The target is 8-oxo-dGTP diphosphatase from Micrococcales.

Target sequence: MIDVVAAVIEEGGRTLACRRSPERHHGGLWEFPGGKVEPGETPEQALVREIREELAVEIEPLEHFTTVEKGELRLIFIRARLLTDRPTGSTDHDRLRWYLPEQLAGVEWAPSDRIAARLLAD

Starting nanobody, numbered sequentially along the chain: QVKLEESGGGLVQAGGSLRLSCAASGRTFSISAMGWFRQTPGKERELVAAILWRIGMTHYADSVKGRFTISRDNAKSTVYLQMNSLKPEDTAVYYCAAYVRGERDRYWGPGTQVTVSS

The predicted pose of the binder on its target:
Amino acid sequence: MIDVVAAVIEEGGRTLACRRSPERHHGGLWEFPGGKVEPGETPEQALVREIREELAVEIEPLEHFTTVEKGELRLIFIRARLLTDRPTGSTDHDRLRWYLPEQLAGVEWAPSDRIAARLLAD
Amino acid sequence: QVKLEESGGGLVQAGGSLRLSCAASGRTFSISAMGWFRQTPGKERELVAAILWRIGMTHYADSVKGRFTISRDNAKSTVYLQMNSLKPEDTAVYYCAAYVRGERDRYWGPGTQVTVSS
């Protein structure tokens, strides 16, 4: 199993979703930002590193939200809050949007993120 | 409730050092992170350094990396900012902030002035 972390970043009652750049696998679909856990990292350490690298913001990891296994991937979704202002861009995403819970079901999620998104919409 | 009180600010010559302290009181067992922000007149507060209480990670703004060190004393619910090799551009009001588990808003101290003369 390959561990991947993803951040459920909430601010002002809204959750951040990021649209994968067109050249990426499943480009054009939305995801929660994150990446693979590297050797020697905890999931929380990986989350902070990935968000800093991709979005240039600082977060505080909060509680575990859910874990979804898809193929060889174990996706670990962790709630997080911003320590800084909202991100304005991303190295891996061409669009950033902040959604209310009731809007999440209408977003075109990557397959791996769909279950987490549905749970947040509830 | 959490109450924050900064100390250690003052006037120092460029190249000098100061050590800021921020003591937290009240319901401190719920604090999950603490940090230092600074603000100059006419500008927004900027994050200088943060320490993630539960997971032990630190963060520094690029402008202070290598010169400032954030640390904590778990027993005293206190965070410190050691500021070395100070520059005139470090002049600002420094604010302590605390992040509490389960609360949306962060807590702020009243601020302490740091003035670095050339």
């Amino acid at each position: 199993m390959i561990d991947v972390v993803a951040a459920v970043i909430e601010e002002g009652g809204r959750t951040l979703a990021c649209r994968r750049s067109p050249e990426r696998h499943h480009g054009g679909l939305w995801e929660f930002p994150g990446g693979k856990v590297e050797p020697g990292e905890t999931p929380e350490q990986a989350l902070v590193r990935e968000i800093r690298e991709e979005l240039a913001v600082e977060i505080e990891p909060l509680e575990h939200f859910t874990t979804v296994e898809k193929g060889e991937l174990r996706l670990i979704f962790i709630r997080a809050r911003l320590l800084t202002d909202r991100p304005t861009g991303s190295t891996d995403h061409d669009r950033l949007r902040w959604y209310l819970p009731e809007q999440l079901a209408g977003v075109e999620w990557a397959p791996s993120d769909r279950i987490a998104a549905r749970l947040l919409a509830d | 409730q959490v109450k924050l009180e900064e100390s250690g600010g003052g006037l120092v010559q460029a190249g000098g050092s100061l050590r800021l302290s921020c003591a937290a009181s009240g319901r401190t067992f719920s604090i999950s992170a603490m940090g230092w922000f600074r603000q100059t007149p006419g500008k927004e507060r900027e994050l200088v350094a943060a320490i993630l209480w539960r997971i032990g990670m630190t963060h520094y703004a690029d402008s202070v990396k290598g010169r400032f060190t954030i640390s904590r004393d778990n027993a005293k619910s206190t965070v410190y900012l050691q500021m070395n090799s100070l520059k005139p551009e470090d002049t600002a009001v420094y604010y302590c902030a605390a992040y509490v588990r389960g609360e949306r808003d962060r807590y702020w101290g009243p601020g302490t002035q740091v003035t670095v003369s050339s």

Nothing here is measured experimentally; all structures and binding effects are computational predictions.

The first mutant changes the binder's arginine 104 to asparagine in CDR3, where the arginine only grazes the target's Gly12 and Gly13. The change is predicted to be highly unfavorable for binding. The mutant has no reliable bound structure, a loss that such faint contacts do not explain, and the starting design stays.

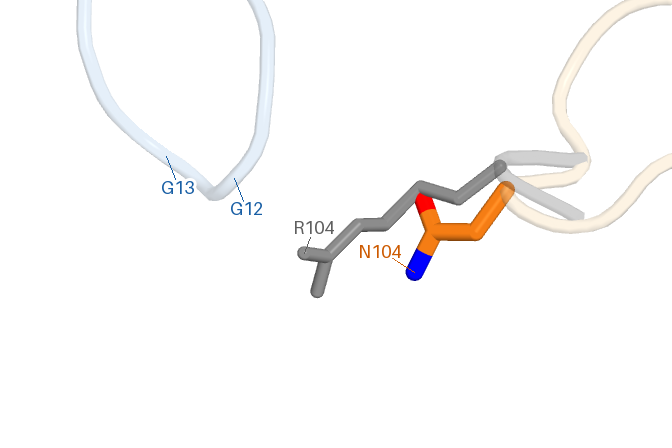
Arginine 104 to asparagine, overlaid on the earlier pose near the target's Gly12 and Gly13, with the old side chain gray, the new one orange and target residues blue. The close-ups each come from a single predicted structure, whose polar contacts are dashed; the text follows the consensus of the predictions, so the two can differ.

Next comes histidine 59 to tyrosine in CDR2. The histidine rests against the target's Glu58 and hydrogen-bonds to it. The model says this change strengthens the interface, making it the best design so far. Tyrosine keeps the packing without the hydrogen bond, which suggests that covering the glutamate's carbon chain matters more than bonding to its tip.

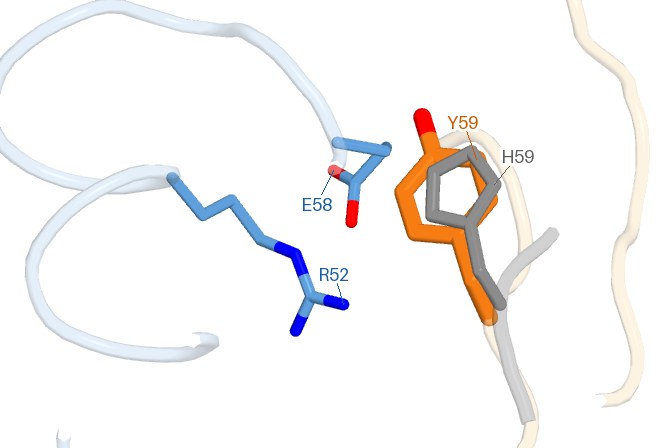
Histidine 59 to tyrosine, beside the target's Arg52 and Glu58.

The third mutant combines serine 32 to threonine in CDR1 with tyrosine 59 to histidine. The serine hydrogen-bonds to the target's Glu60, and the tyrosine lies against Glu58. The bottom line is poorer predicted binding. Threonine keeps the Glu60 bond, and histidine bonds to the target's Arg52 and Glu58, but undoing the previous gain probably costs more than these bonds return.

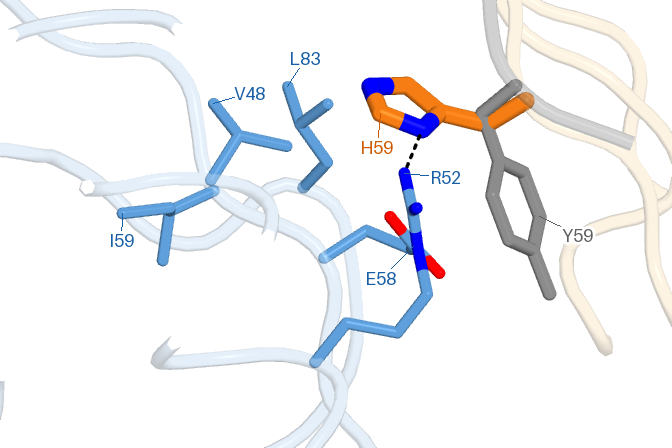
Tyrosine 59 to histidine, with target residues including Val48, Arg52 and Glu58.

Serine 32 to threonine is then tried alone, again replacing the hydroxyl that bonds to the target's Glu60. Swapping it in is expected to leave the nanobody about as good a binder, and the serine stays. Threonine makes the same bond, so its extra methyl group seems harmless, pointing to histidine as the previous mutant's liability.

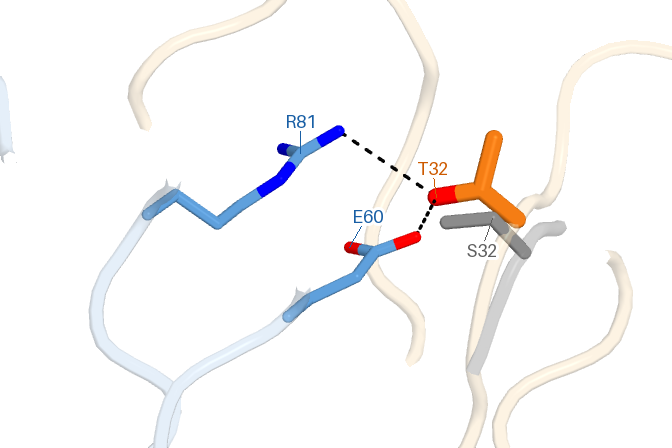
Serine 32 to threonine, near the target's Glu60 and Arg81.

Another mutant alters that same partner of the target's Glu60, changing serine 32 to histidine. In silico, this should lower affinity sharply. No dependable binding pose emerges, perhaps because a ring cannot fit where a small hydroxyl side chain does.

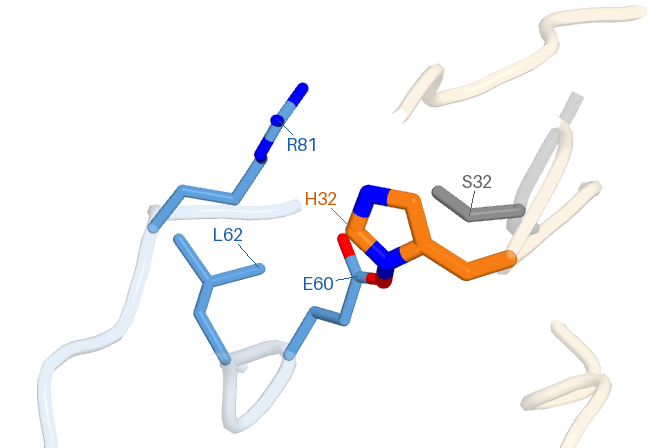
Serine 32 to histidine, near the target's Glu60, Leu62 and Arg81.

Four changes now come together: serine 32 to threonine, leucine 52 to isoleucine, isoleucine 55 to leucine and arginine 104 to glutamate. Ser32 and Leu52 contact the target's Glu60, Ile55 lies against its Glu44 and Pro61, and Arg104 brushes its Gly12 and Gly13. The set is predicted to be favorable for binding, and all four carry forward. The first three keep their partners, while Glu104 packs against the target's Glu11 and hydrogen-bonds to the Gly12 backbone. That new contact may help, though this mutant cannot isolate it.

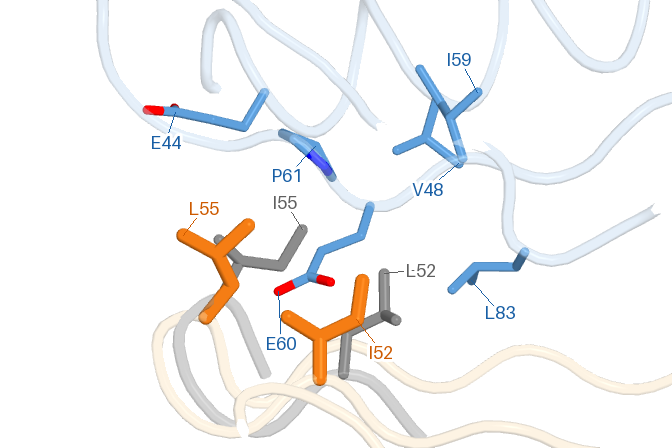
Leucine 52 to isoleucine and isoleucine 55 to leucine, with target residues including Glu44, Glu60 and Pro61.

The next mutant pairs phenylalanine 29 to serine in CDR1 with arginine 101 to glutamate in CDR3. Phe29 has no lasting target contact, and Arg101 just skims the target's Arg81. According to the model, the pair strengthens the interface, giving a new best design so far. The contacts stay the same and offer no explanation. An acid may suit the neighborhood of Arg81 better than another positive charge, but neither change is tested alone.

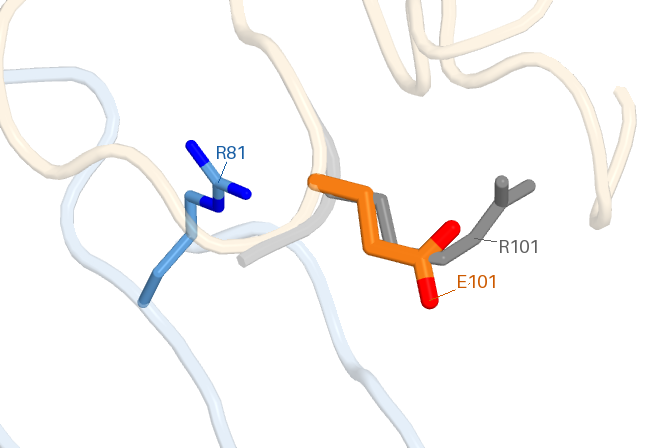
Arginine 101 to glutamate, near the target's Arg81.

Another mutant combines leucine 55 to valine, tyrosine 59 to aspartate, glycine 102 to alanine and arginine 106 to lysine. On the target, Leu55 covers Glu44 and Pro61, Tyr59 rests on Arg52 and Glu58, and Gly102 grazes Arg81. Arg106 bonds to the Leu83 backbone and forms a salt bridge with Asp85. The net prediction is much poorer binding, with no trustworthy pose. Aspartate could repel Glu58, and valine or lysine could loosen existing contacts, but their effects cannot be separated.

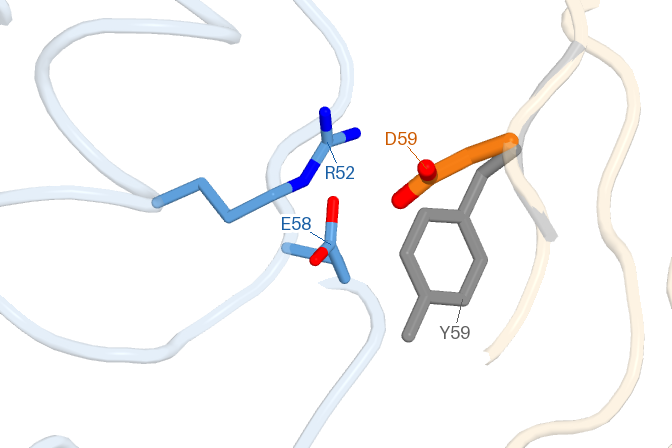
Tyrosine 59 to aspartate, overlaid on the earlier pose beside the target's Arg52 and Glu58.

Tryptophan 53 to phenylalanine alters a CDR2 residue with no consistent target contact. The swap is expected to make the nanobody a stronger binder, and it is kept. Phenylalanine makes no steady contact either, so the effect is presumably indirect. Elsewhere, the binder's Arg106 moves its backbone hydrogen bond from the target's Leu83 to Thr84 and packs there.

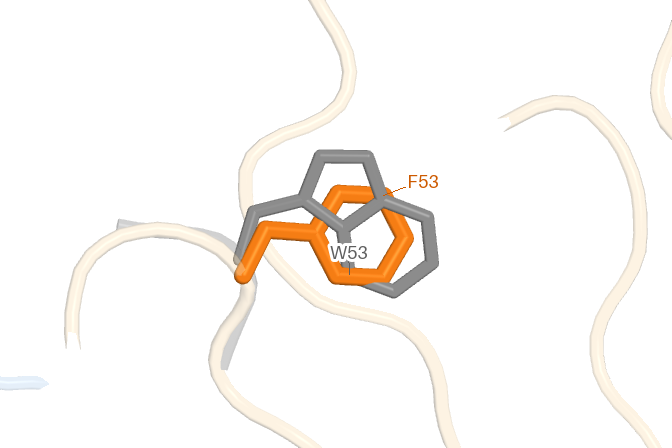
Tryptophan 53 to phenylalanine, with no target residue close enough to draw.

Tyrosine 59 to glycine is then paired with tyrosine 99 to leucine in CDR3. Tyr59 lies against the target's Arg52 and Glu58, while Tyr99 packs against Arg81 and Leu83 and bonds to the Leu83 backbone. In silico, the pair should lower affinity greatly. Glycine hardly reaches its neighbors, and leucine keeps the packing but has no hydroxyl for the bond. The binder's Arg54 also loses its bond to the target's Leu62 backbone. These losses probably outweigh new bonds formed by the binder's Thr32 and Arg106.

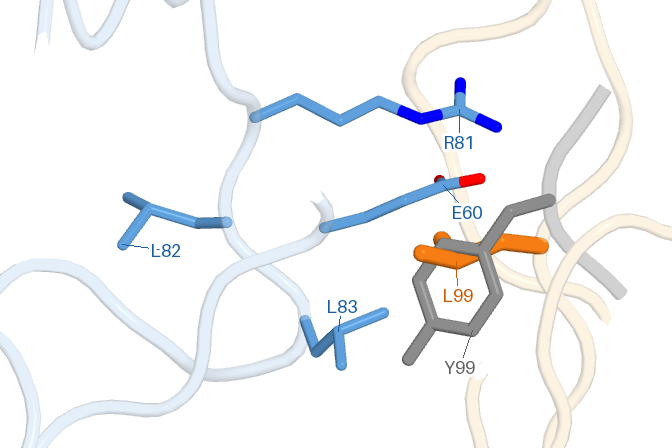
Tyrosine 99 to leucine, with target residues including Arg81 and Leu83.

Glutamate 104 to arginine replaces the residue that touches the target's Glu11 and bonds to its Gly12 backbone. This reversal is predicted to be unfavorable for binding. Arginine merely rests against Gly12, and the binder's Arg106 slips from Thr84 back to Leu83. Glutamate therefore seems to contribute in its own right, probably by accepting a backbone hydrogen bond that arginine's side chain cannot.

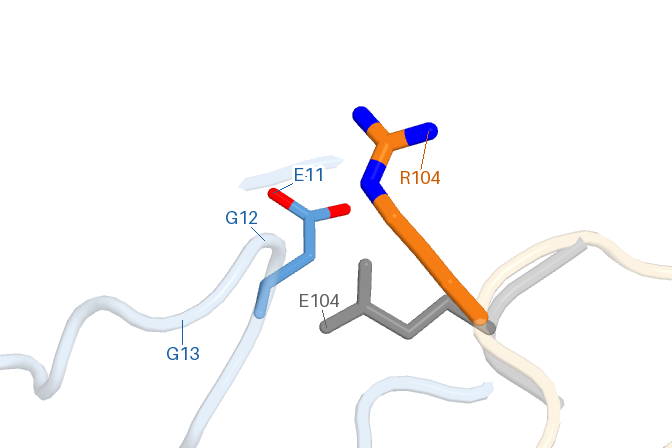
Glutamate 104 to arginine, beside the target's Glu11, Gly12 and Gly13.

In CDR2, arginine 54 to tyrosine alters a residue that hydrogen-bonds to the target's backbone at Pro61 and Leu62. The model says this greatly weakens the interface. Tyrosine keeps only the Pro61 bond, and the binder's Arg106 loses hold of Thr84. Arginine's several hydrogen-bond donors likely bridge backbone carbonyls in a way that a single hydroxyl cannot.

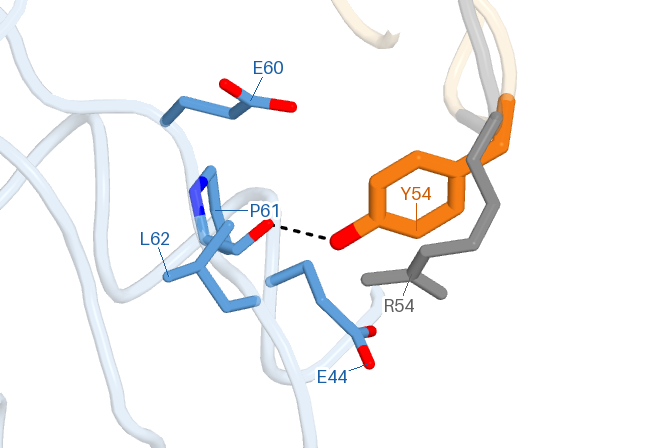
Arginine 54 to tyrosine, with target residues including Pro61 and Leu62.

The following mutant changes threonine 32 to lysine, alanine 50 to methionine, methionine 57 to tryptophan and valine 100 to tyrosine. On the target, Thr32 bonds to Glu60, Ala50 brushes Leu83, Met57 lies against the helix bearing Glu44, Gln45 and Val48, and Val100 bonds through its backbone to Arg81. The bottom line is far poorer predicted binding, without a credible pose. Every replacement is larger, so crowding is plausible, though no single change can be blamed.

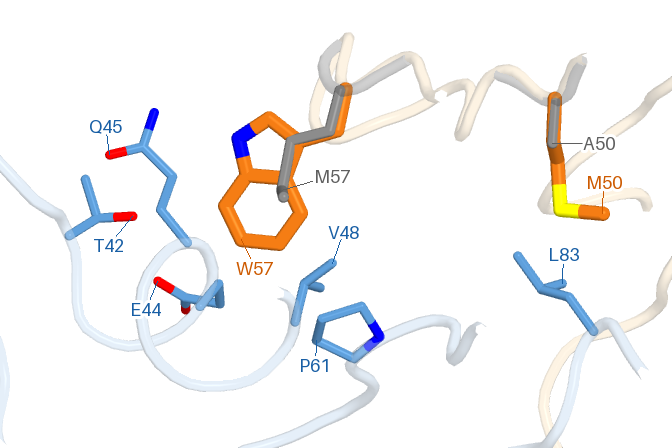
Methionine 57 to tryptophan and alanine 50 to methionine, overlaid on the earlier pose with target residues including Gln45, Val48 and Leu83.

Arginine 54 to phenylalanine revisits the residue that bonds to the target's Pro61 and Leu62 backbone. Swapping it in is expected to leave a much weaker binder. Phenylalanine has no side-chain donor and makes no lasting contact, and the binder's Arg106 again leaves Thr84. This supports the inference that position 54 needs arginine's hydrogen bonds.

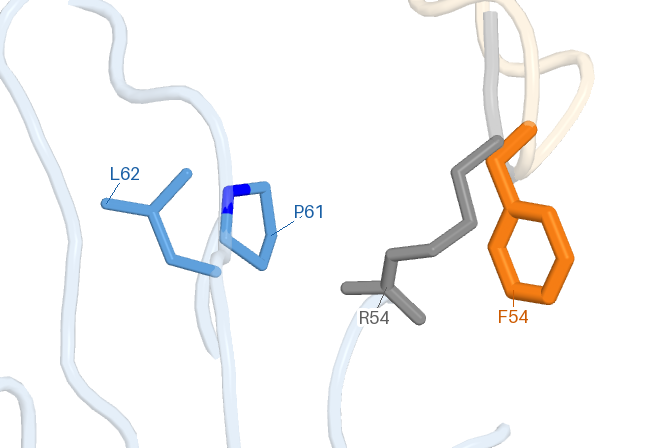
Arginine 54 to phenylalanine, near the target's Pro61 and Leu62.

Tyrosine 59 to isoleucine replaces the ring lying against the target's Arg52 and Glu58. In silico, this should raise affinity, and the mutant becomes the best design so far. Isoleucine packs against Glu58 alone, suggesting that a compact nonpolar side chain fits here and that touching Arg52 is dispensable.

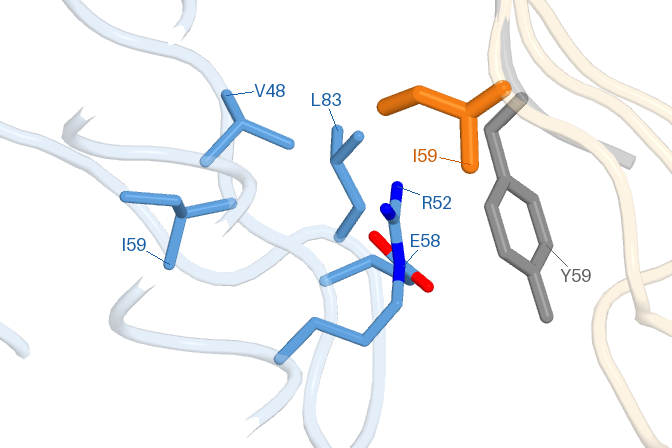
Tyrosine 59 to isoleucine, with target residues including Arg52 and Glu58.

Isoleucine 59 to histidine is next combined with glutamate 104 to arginine. Ile59 packs against the target's Glu58, and Glu104 contacts Glu11 and Gly12. The pair is predicted to be strongly unfavorable for binding. Histidine adds hydrogen bonds to the target's Arg52 and Glu58, while arginine loses the Glu11 contact and the Gly12 bond. Both residues have fared worse before, so their costs probably add.

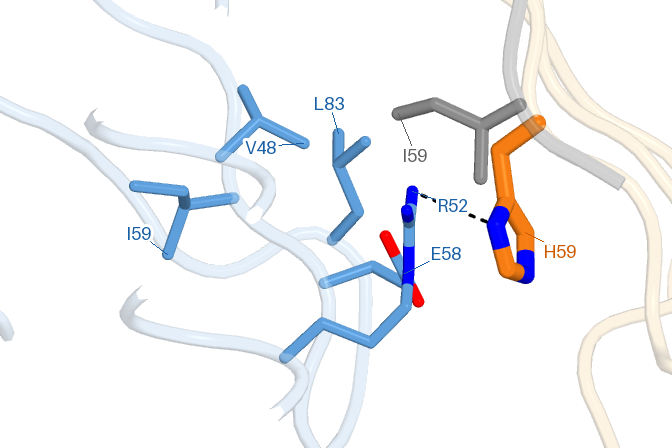
Isoleucine 59 to histidine, with target residues including Arg52 and Glu58.

Isoleucine 59 to arginine again alters the side chain resting on the target's Glu58. The model says it weakens the interface. Arginine packs against Val48 and Glu58 and forms a salt bridge with the latter, and the binder's Asp62 gains one with the target's Arg52. However, the new positive charge also sits close to Arg52, and repulsion plus the cost of shedding water may outweigh those gains.

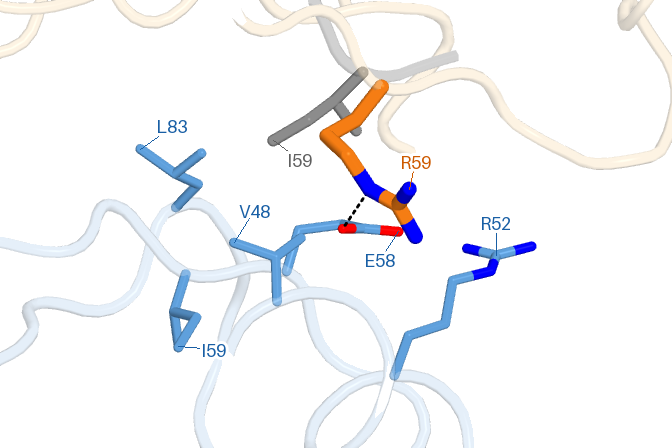
Isoleucine 59 to arginine, with target residues including Val48, Arg52 and Glu58.

The best design overall is the tyrosine 59 to isoleucine mutant, predicted with a confident interface to bind far better than the start. It carries Ser29, Thr32, Ile52, Phe53, Leu55, Ile59, Glu101 and Glu104.

Final sequence: QVKLEESGGGLVQAGGSLRLSCAASGRTSSITAMGWFRQTPGKERELVAAIIFRLGMTIYADSVKGRFTISRDNAKSTVYLQMNSLKPEDTAVYYCAAYVEGEEDRYWGPGTQVTVSS

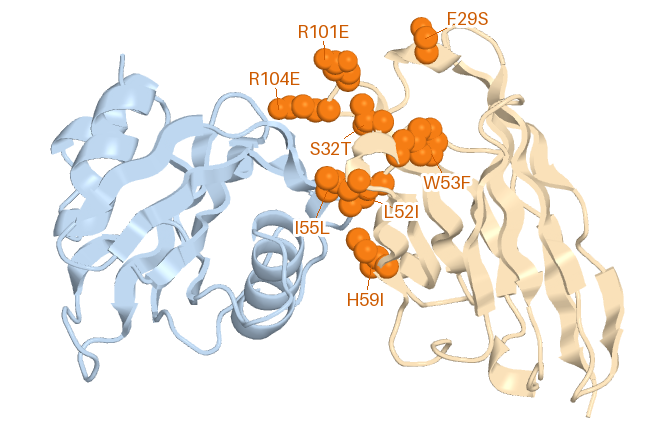
The final complex, with the target pale blue, the binder pale orange and side chains that differ from the start as orange spheres.

Against this target, the predictions favor a small hydroxyl side chain at binder position 32 for the target's Glu60, arginine at 54 for the Pro61 and Leu62 backbone, and glutamate at 104 for the Gly12 backbone. At 59 they favor nonpolar packing on Glu58, with isoleucine ahead of tyrosine. Away from firm contacts, they prefer phenylalanine at 53 and the pairing of Ser29 with Glu101.

Other contacts persist without being tested singly. The binder's Leu47, Ile52, Leu55 and Met57 provide nonpolar packing, Tyr99 and the backbones of Val100 and Glu103 hold the target around Arg81, and Arg106 pairs with its Asp85. The predictions argue against histidine at 32, aromatic rings at 54, histidine or arginine at 59, asparagine or arginine at 104, and enlarging several contact residues at once.